A methionine on a strand of the target, a fibroblast growth factor from Clupeocephala, lay between the second and third helices of a 73-residue minibinder, with a target histidine close by. All structures and binding effects described here were computed rather than measured.

Target: MLVHLGHCNMALSQPQGHLAGTSRPEGLYRMTEGEITVLSMGPTTQQNYRPLIRLYCMNGGHHLQILPDGTVAGSRDENKDDILKVKAVSVGVVAIKGHETGRYLAMDKDGHLYGSKTLKDECYFLEKMEENHYNTYRSQKYQAKDWFLGLKRNGQPKAGQRTHIGQKAIYFLPRPVDNTTM

Starting binder: MMTSKEKDEKIIKDFEKLKKNPKKSSMKKFLKDLFNLYKEIRSPSSSLSSEEKIEYLNILYYLRAGYQYNFVQ

The predicted pose of the binder on its target:
């Protein structure tokens, strides 16, 4: 297993950006009875190998949703619209896609969250693990404005200009999803 | 002072420790060790390639999620 965490030499032959697909995401980890087993440790196709997740918001306990009409909101129910696929496009930079709708989470120039049908520069977020063990997601395009993904306590999206580090609204915990439909 | 090779070996060793046995009684230690490893991987002084950093970070996110999921049940 240790060798497979550094598995880049055997499976991936990796000098460079080649996405050697020798290991599949469903083999990356397994959870049984309070223990996680990491099954494959080679570099993976970075865009395709994060498992499906829900993003649980600390503020109010809603999961982030991207709805078919492009609305971004939160829901306390577990449903298909809160199943997300996160793709790392570079170190610490992700795009987040609604699995059901195919829409990408985006933030526009006015600080409003929306679901984009296409992957574009407003769809990239700086993903950071925080010391409180949640993640924050900050707009890459509007990085100078320091705008975060956030949900209000009632589950409505929070405009980027109303977000600040330290607010419960901007802290999200990725929760794994079984590929079985809920 | 650690060489690049020794830093990479430490990262791998620290992953192995995280993977083996996260127990409730060690939750604070697990999360602390995980966050420290996250910082090491993200450090500009790390000799890991971008592809390796992305892979290890993906694994860290999944280890944390799995650990917390098991304790929320």
């Amino acid at each position: 297993m240790l060798v497979h965490l550094g598995h880049c030499n055997m499976a991936l032959s990796q000098p460079q950006g080649h996405l050697a697909g020798t290991s599949r995401p469903e083999g990356l980890y397994r959870m049984t009875e309070g223990e996680i087993t990491v099954l494959s440790m080679g570099p993976t196709t970075q865009q395709n190998y994060r498992p499906l997740i829900r993003l649980y918001c600390m503020n109010g306990g809603h999961h982030l949703q991207i709805l078919p009409d492009g609305t971004v909101a939160g829901s306390r129910d577990e449903n298909k619209d809160d199943i997300l696929k996160v793709k790392a496009v570079s170190v610490g930079v992700v795009a987040i896609k609604g699995h059901e709708t195919g829409r990408y989470l985006a933030m526009d120039k006015d600080g409003h969250l929306y679901g984009s049908k296409t992957l574009k520069d407003e769809c990239y977020f700086l993903e950071k693990m925080e010391e409180n063990h949640y993640n924050t997601y900050r707009s890459q395009k509007y990085q100078a404005k320091d705008w975060f993904l956030g949900l209000k306590r009632n589950g409505q999206p929070k405009a980027g200009q109303r977000t600040h580090i330290g607010q419960k609204a901007i802290y999200f915990l990725p929760r794994p999803v079984d590929n079985t439909t809920m | 002072m650690m060489t690049s090779k020794e830093k990479d070996e430490k990262i791998i060793k620290d992953f192995e420790k995280l993977k083996k046995n996260p127990k409730k009684s060690s939750m604070k230690k697990f999360l602390k060790d995980l966050f420290n490893l996250y910082k090491e991987i993200r450090s500009p002084s790390s000799s890991l390639s971008s592809e390796e950093k992305i892979e290890y970070l993906n694994i860290l996110y999944y280890l944390r999620a799995g650990y917390q999921y098991n304790f929320v049940q």

That methionine, M129, was surrounded by binder residues L34, F35, Y38, Y61 and R64, and the histidine, H133, met binder L31 and R64. Each step made substitutions in the parent, the best binder up to that point.

## Step 1: Y67→N

Binder Y67, on helix 3, had no steady contact with the target. Upon Y67→N, the complex was predicted to form more readily, and the substitution was kept. The binder shifted, but N67 found no lasting partner either, so the contacts did not explain the gain.

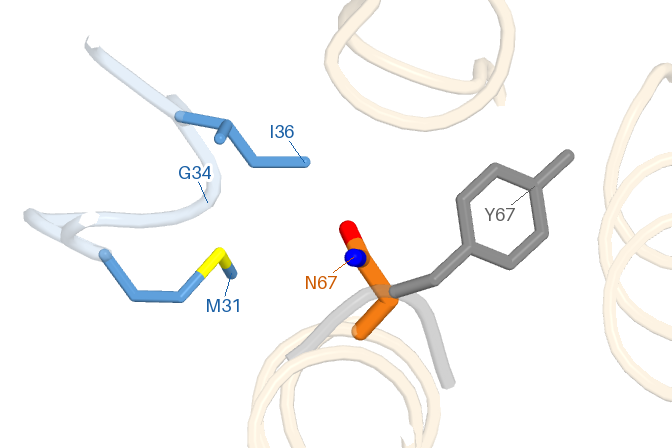
Y67→N near target M31, G34 and I36, with the old side chain gray, the new one orange and target residues blue. In every panel, a dashed line is a polar contact in that particular model; the text follows the consensus of the predictions, so the two can differ.

## Step 2: Y38→I

Y38, on binder helix 2, lay against target M129 and hydrogen-bonded to its backbone. With Y38→I, predicted binding got far worse, and the parent stayed. I38 made no steady contact, and in the shifted pose binder L31 left target H133 and binder L34 left M129. Isoleucine, shorter and lacking a hydroxyl, probably could not anchor the helix to this strand.

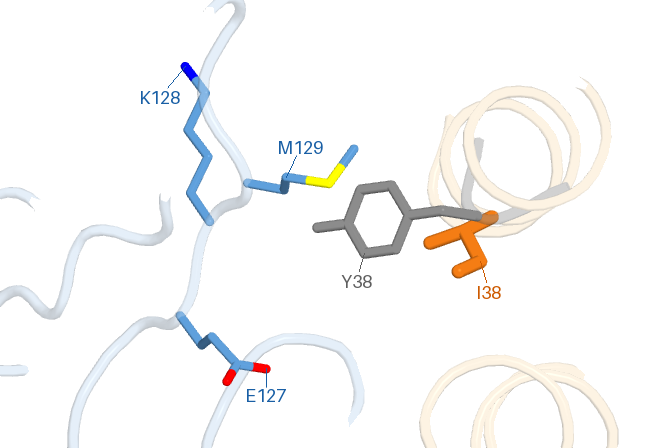
Y38→I beside target E127, K128 and M129.

## Step 3: A65→V

A65, on binder helix 3, rested on target P176. The sequence containing A65→V bound about as tightly in the model and was set aside. Valine also reached target I53, while binder Y61 exchanged target E127 and M129 for P174. The gains and losses may have cancelled.

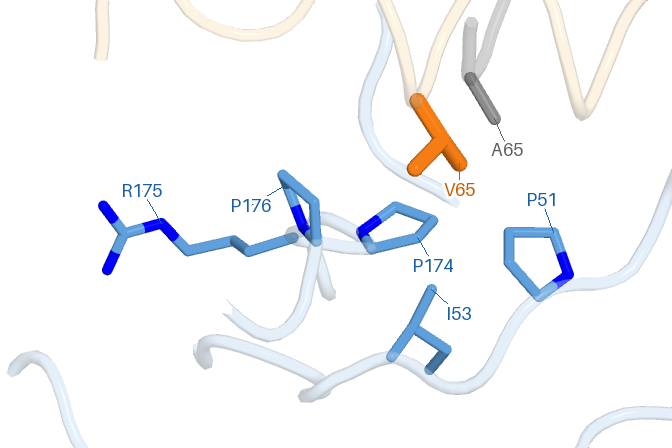
A65→V among target P51, I53, P174, R175 and P176.

## Step 4: Y62→N + R64→K + Q68→I

On binder helix 3, Y62 touched target P51, and Q68 grazed target H133 and L173. Binder R64 leaned on target M129 and hydrogen-bonded to target N135 and the H133 backbone. The binder with all three substitutions was predicted to outbind the parent and replaced it.

N62 kept P51 and added a hydrogen bond to the backbone of target Y49. K64 preserved the arginine's contacts and also pressed against H133, while I68 settled onto H133 and L173. Binder Y61 gained a hydrogen bond to the M129 backbone. Nonpolar isoleucine plausibly suited L173 better than glutamine had, but this step isolated no single substitution.

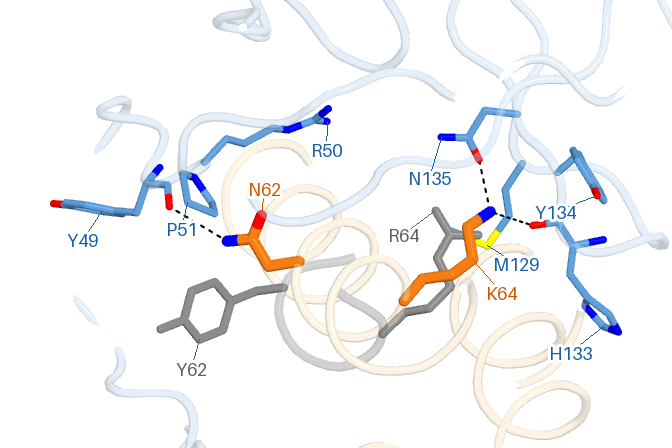
R64→K and Y62→N with target Y49, R50, P51, M129, H133, Y134 and N135.

## Step 5: L31→S

L31, on binder helix 2, lay against target H133. The binder with L31→S was expected to bind less avidly than the parent, so leucine stayed. Serine still touched H133, but the pose moved, separating binder I68 from target L173 and binder Y56 from target L28. A small polar side chain probably covered the histidine ring less well.

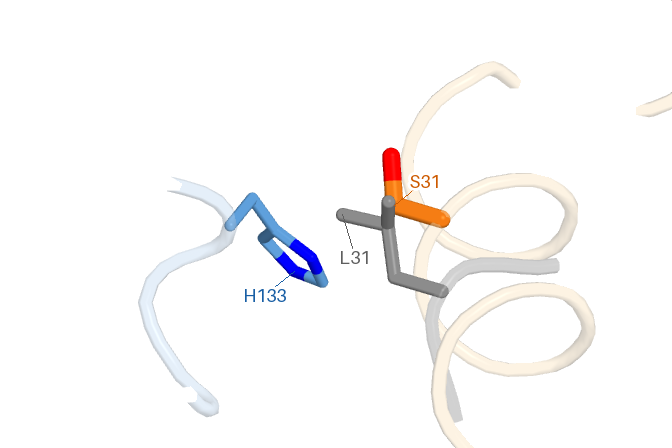
L31→S next to target H133.

## Step 6: D8→L

D8, on binder helix 1, only brushed target L19. Upon D8→L, the modelled complex formed more readily, and this variant became the parent. Leucine met target V38. In the adjusted pose, binder I12 reached target Y29 and I36, and binder E16 hydrogen-bonded to Y29. Replacing a charge with a hydrocarbon side chain likely helped helix 1 approach this largely nonpolar patch.

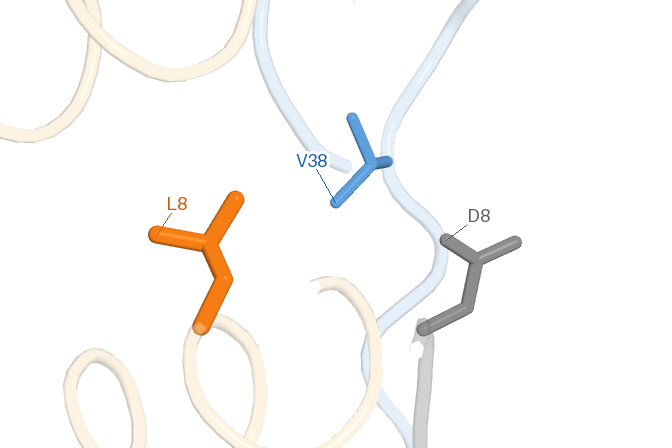
D8→L by target V38, with the old binder laid onto the new pose.

## Step 7: F35→Y

F35, on binder helix 2, spanned target M129, E130 and E131. With F35→Y, computed binding stayed about where it was, and phenylalanine was retained. Tyrosine covered the same residues, suggesting that the shared ring did the work and the hydroxyl added little.

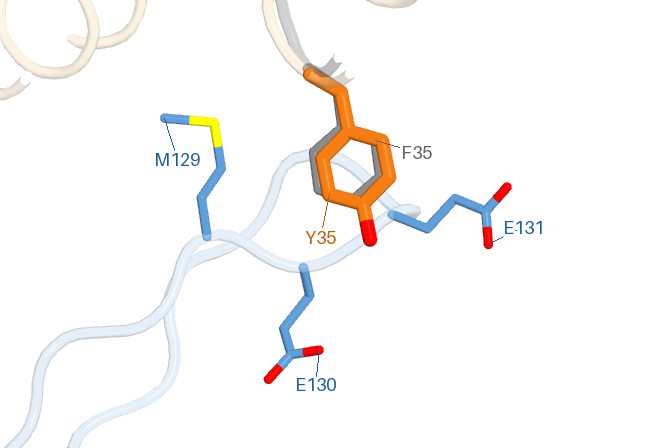
F35→Y against target M129, E130 and E131.

## Step 8: V72→I

V72, in the binder's C-terminal loop, touched target H133 and L173. The sequence containing V72→I bound with essentially unchanged predicted tightness and was not kept. Isoleucine held L173 and traded H133 for target Y134, apparently an even exchange.

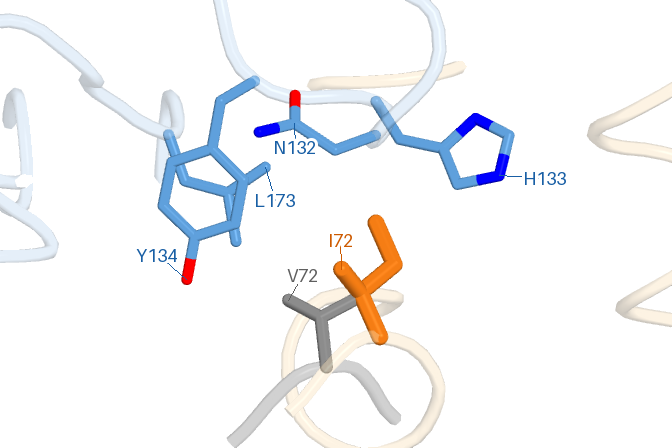
V72→I near target N132, H133, Y134 and L173.

## Step 9: N62→Y

Binder N62 contacted target P25, L28, R50 and P51 and hydrogen-bonded to the target's Y49 backbone. The binder with N62→Y roughly matched the parent in predicted binding, so asparagine remained. Tyrosine kept L28 and P51 but lost the hydrogen bond. That bond therefore seemed dispensable, hinting that the gain in step 4 owed more to K64, I68 or both.

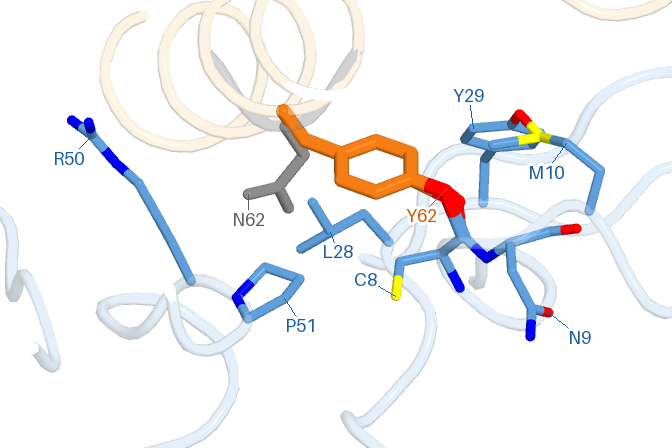
N62→Y with target C8, N9, M10, L28, Y29, R50 and P51.

## Step 10: E51→Y

E51, early in binder helix 3, skimmed target M41. The binder with E51→Y was expected to bind about as avidly as the parent and was dropped. Tyrosine lay along target G42, P43 and Q46 and hydrogen-bonded to the G42 backbone. This stretch may have been too flexible to reward the added contacts.

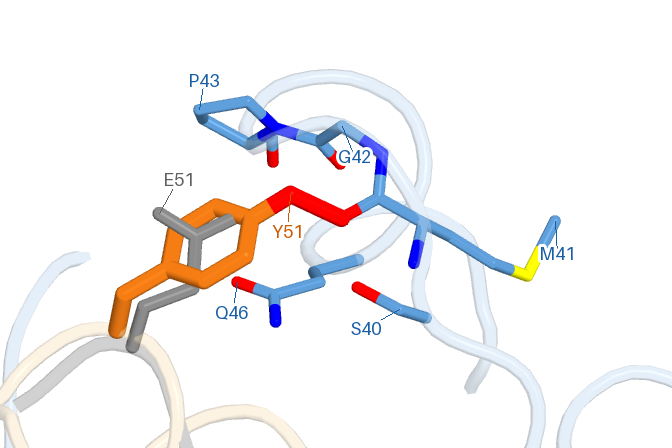
E51→Y alongside target S40, M41, G42, P43 and Q46.

## Step 11: I12→F + E16→Y + L60→F

On binder helix 1, I12 touched target Y29 and I36, while E16 hydrogen-bonded to Y29 and met target M31. L60, on binder helix 3, scarcely reached target M129. Upon these substitutions, the complex was predicted to form far less readily, and none was kept.

F12 retained the same partners, Y16 lost the hydrogen bond and lay on target M31 and G34, and F60 still only grazed M129. The pose changed, and binder L34 came away from M129. The added aromatic bulk may have disturbed how the helices sat, though no one substitution could be blamed.

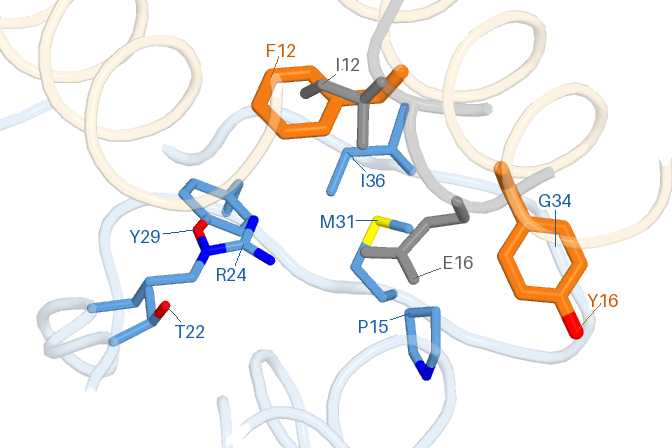
I12→F and E16→Y with target P15, T22, R24, Y29, M31, G34 and I36.

## Step 12: K5→G

K5, on binder helix 1, had no regular partner on the target. With K5→G, predicted binding stayed roughly level, and the parent stood. Glycine had no partner either, but the binder moved and its E16 lost target Y29 and M31, suggesting that those contacts were not essential.

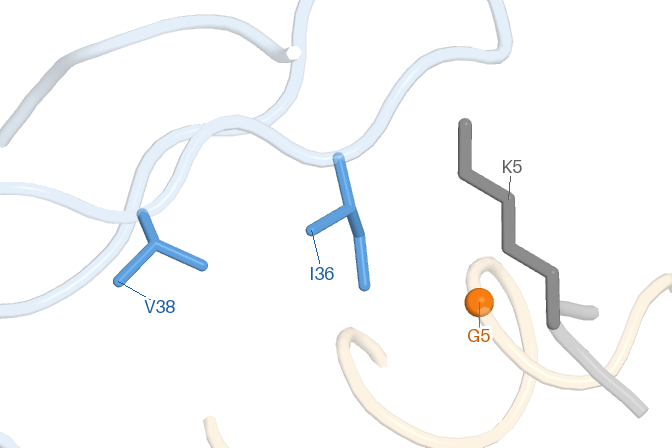
K5→G near target I36 and V38.

## Step 13: I12→L

Binder I12 sat against target Y29 and I36. The sequence containing I12→L was modelled to bind about as tightly and was not adopted. Leucine kept both partners, and a shift let binder E9 hydrogen-bond to the backbone of target V38. The patch seemed indifferent to where the side chain branched.

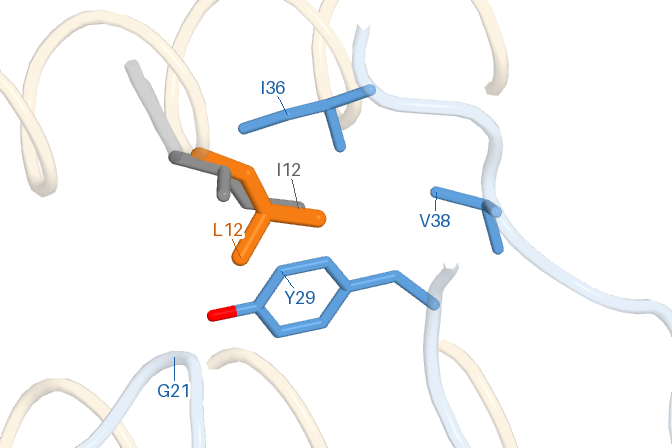
I12→L among target G21, Y29, I36 and V38.

## Step 14: N67→Y

Binder N67, introduced in step 1, still lacked a steady target contact. The binder with N67→Y was predicted to outbind the parent and took its place. Tyrosine also stayed clear of the target, but in the new pose binder A65 and Y69 reached target P176, while binder I12 and E16 left target Y29. Opposite substitutions had now each been favored, so the effect probably depended on the surrounding sequence. Direct contacts explained neither result.

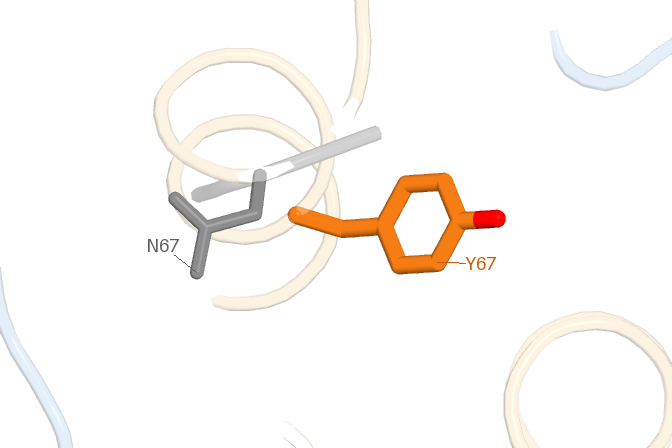
N67→Y, with no target residue close enough to be drawn.

## Step 15: I12→M

Binder I12 now rested on target V38. The binder with I12→M was expected to bind about as avidly as the parent, and isoleucine stayed. Methionine held V38 despite a change of pose, consistent with a position open to several nonpolar side chains.

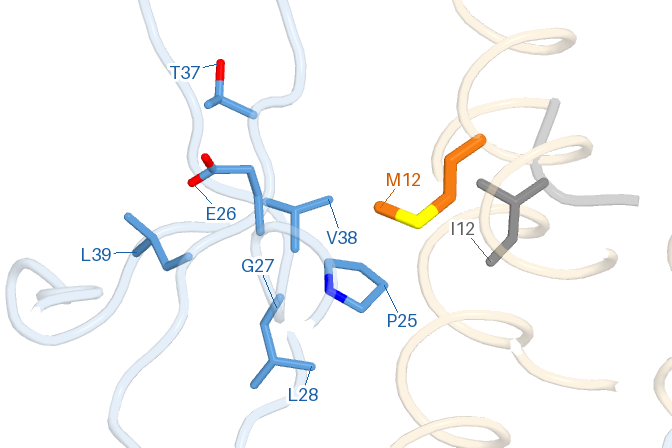
I12→M with target P25, E26, G27, L28, T37, V38 and L39.

## What the predictions favored

The best design came from step 14 and carried D8→L + Y62→N + R64→K + Q68→I. Its predicted binding was far better than that of the starting binder.

Final binder: MMTSKEKLEKIIKDFEKLKKNPKKSSMKKFLKDLFNLYKEIRSPSSSLSSEEKIEYLNILYNLKAGYIYNFVQ

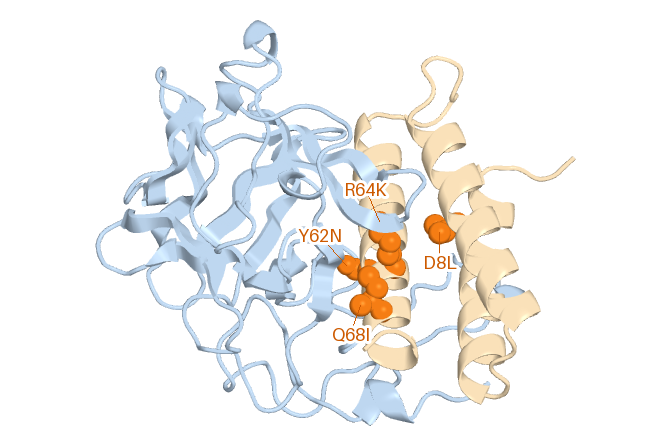
The final complex, with the target pale blue, the binder pale orange and side chains that differ from the start as orange spheres.

The predictions favored a binder that enclosed target M129 with L34, F35, Y38 and Y61 and hydrogen-bonded to its backbone. On helix 2, the clearest preferences were tyrosine over isoleucine at 38 and leucine over serine at 31, facing target H133. Either phenylalanine or tyrosine served at 35.

On helix 3, the favored combination included K64, bonded to target H133 and N135, and nonpolar I68 on target L173. Binder N58 held target R50, and binder A65 and Y69 covered target P176. Binder position 62 accepted asparagine or tyrosine, 65 accepted alanine or valine, and the preference at 67 varied with context. On helix 1, leucine was preferred to aspartate at 8, although its contact with target V38 did not persist in the final pose, and 12 tolerated isoleucine, leucine or methionine.

The changes to avoid were those that shortened the side chains at 31 or 38, or placed aromatics at 12, 16 and 60 together. Extra contacts at the rim, as at binder position 51, brought no predicted benefit.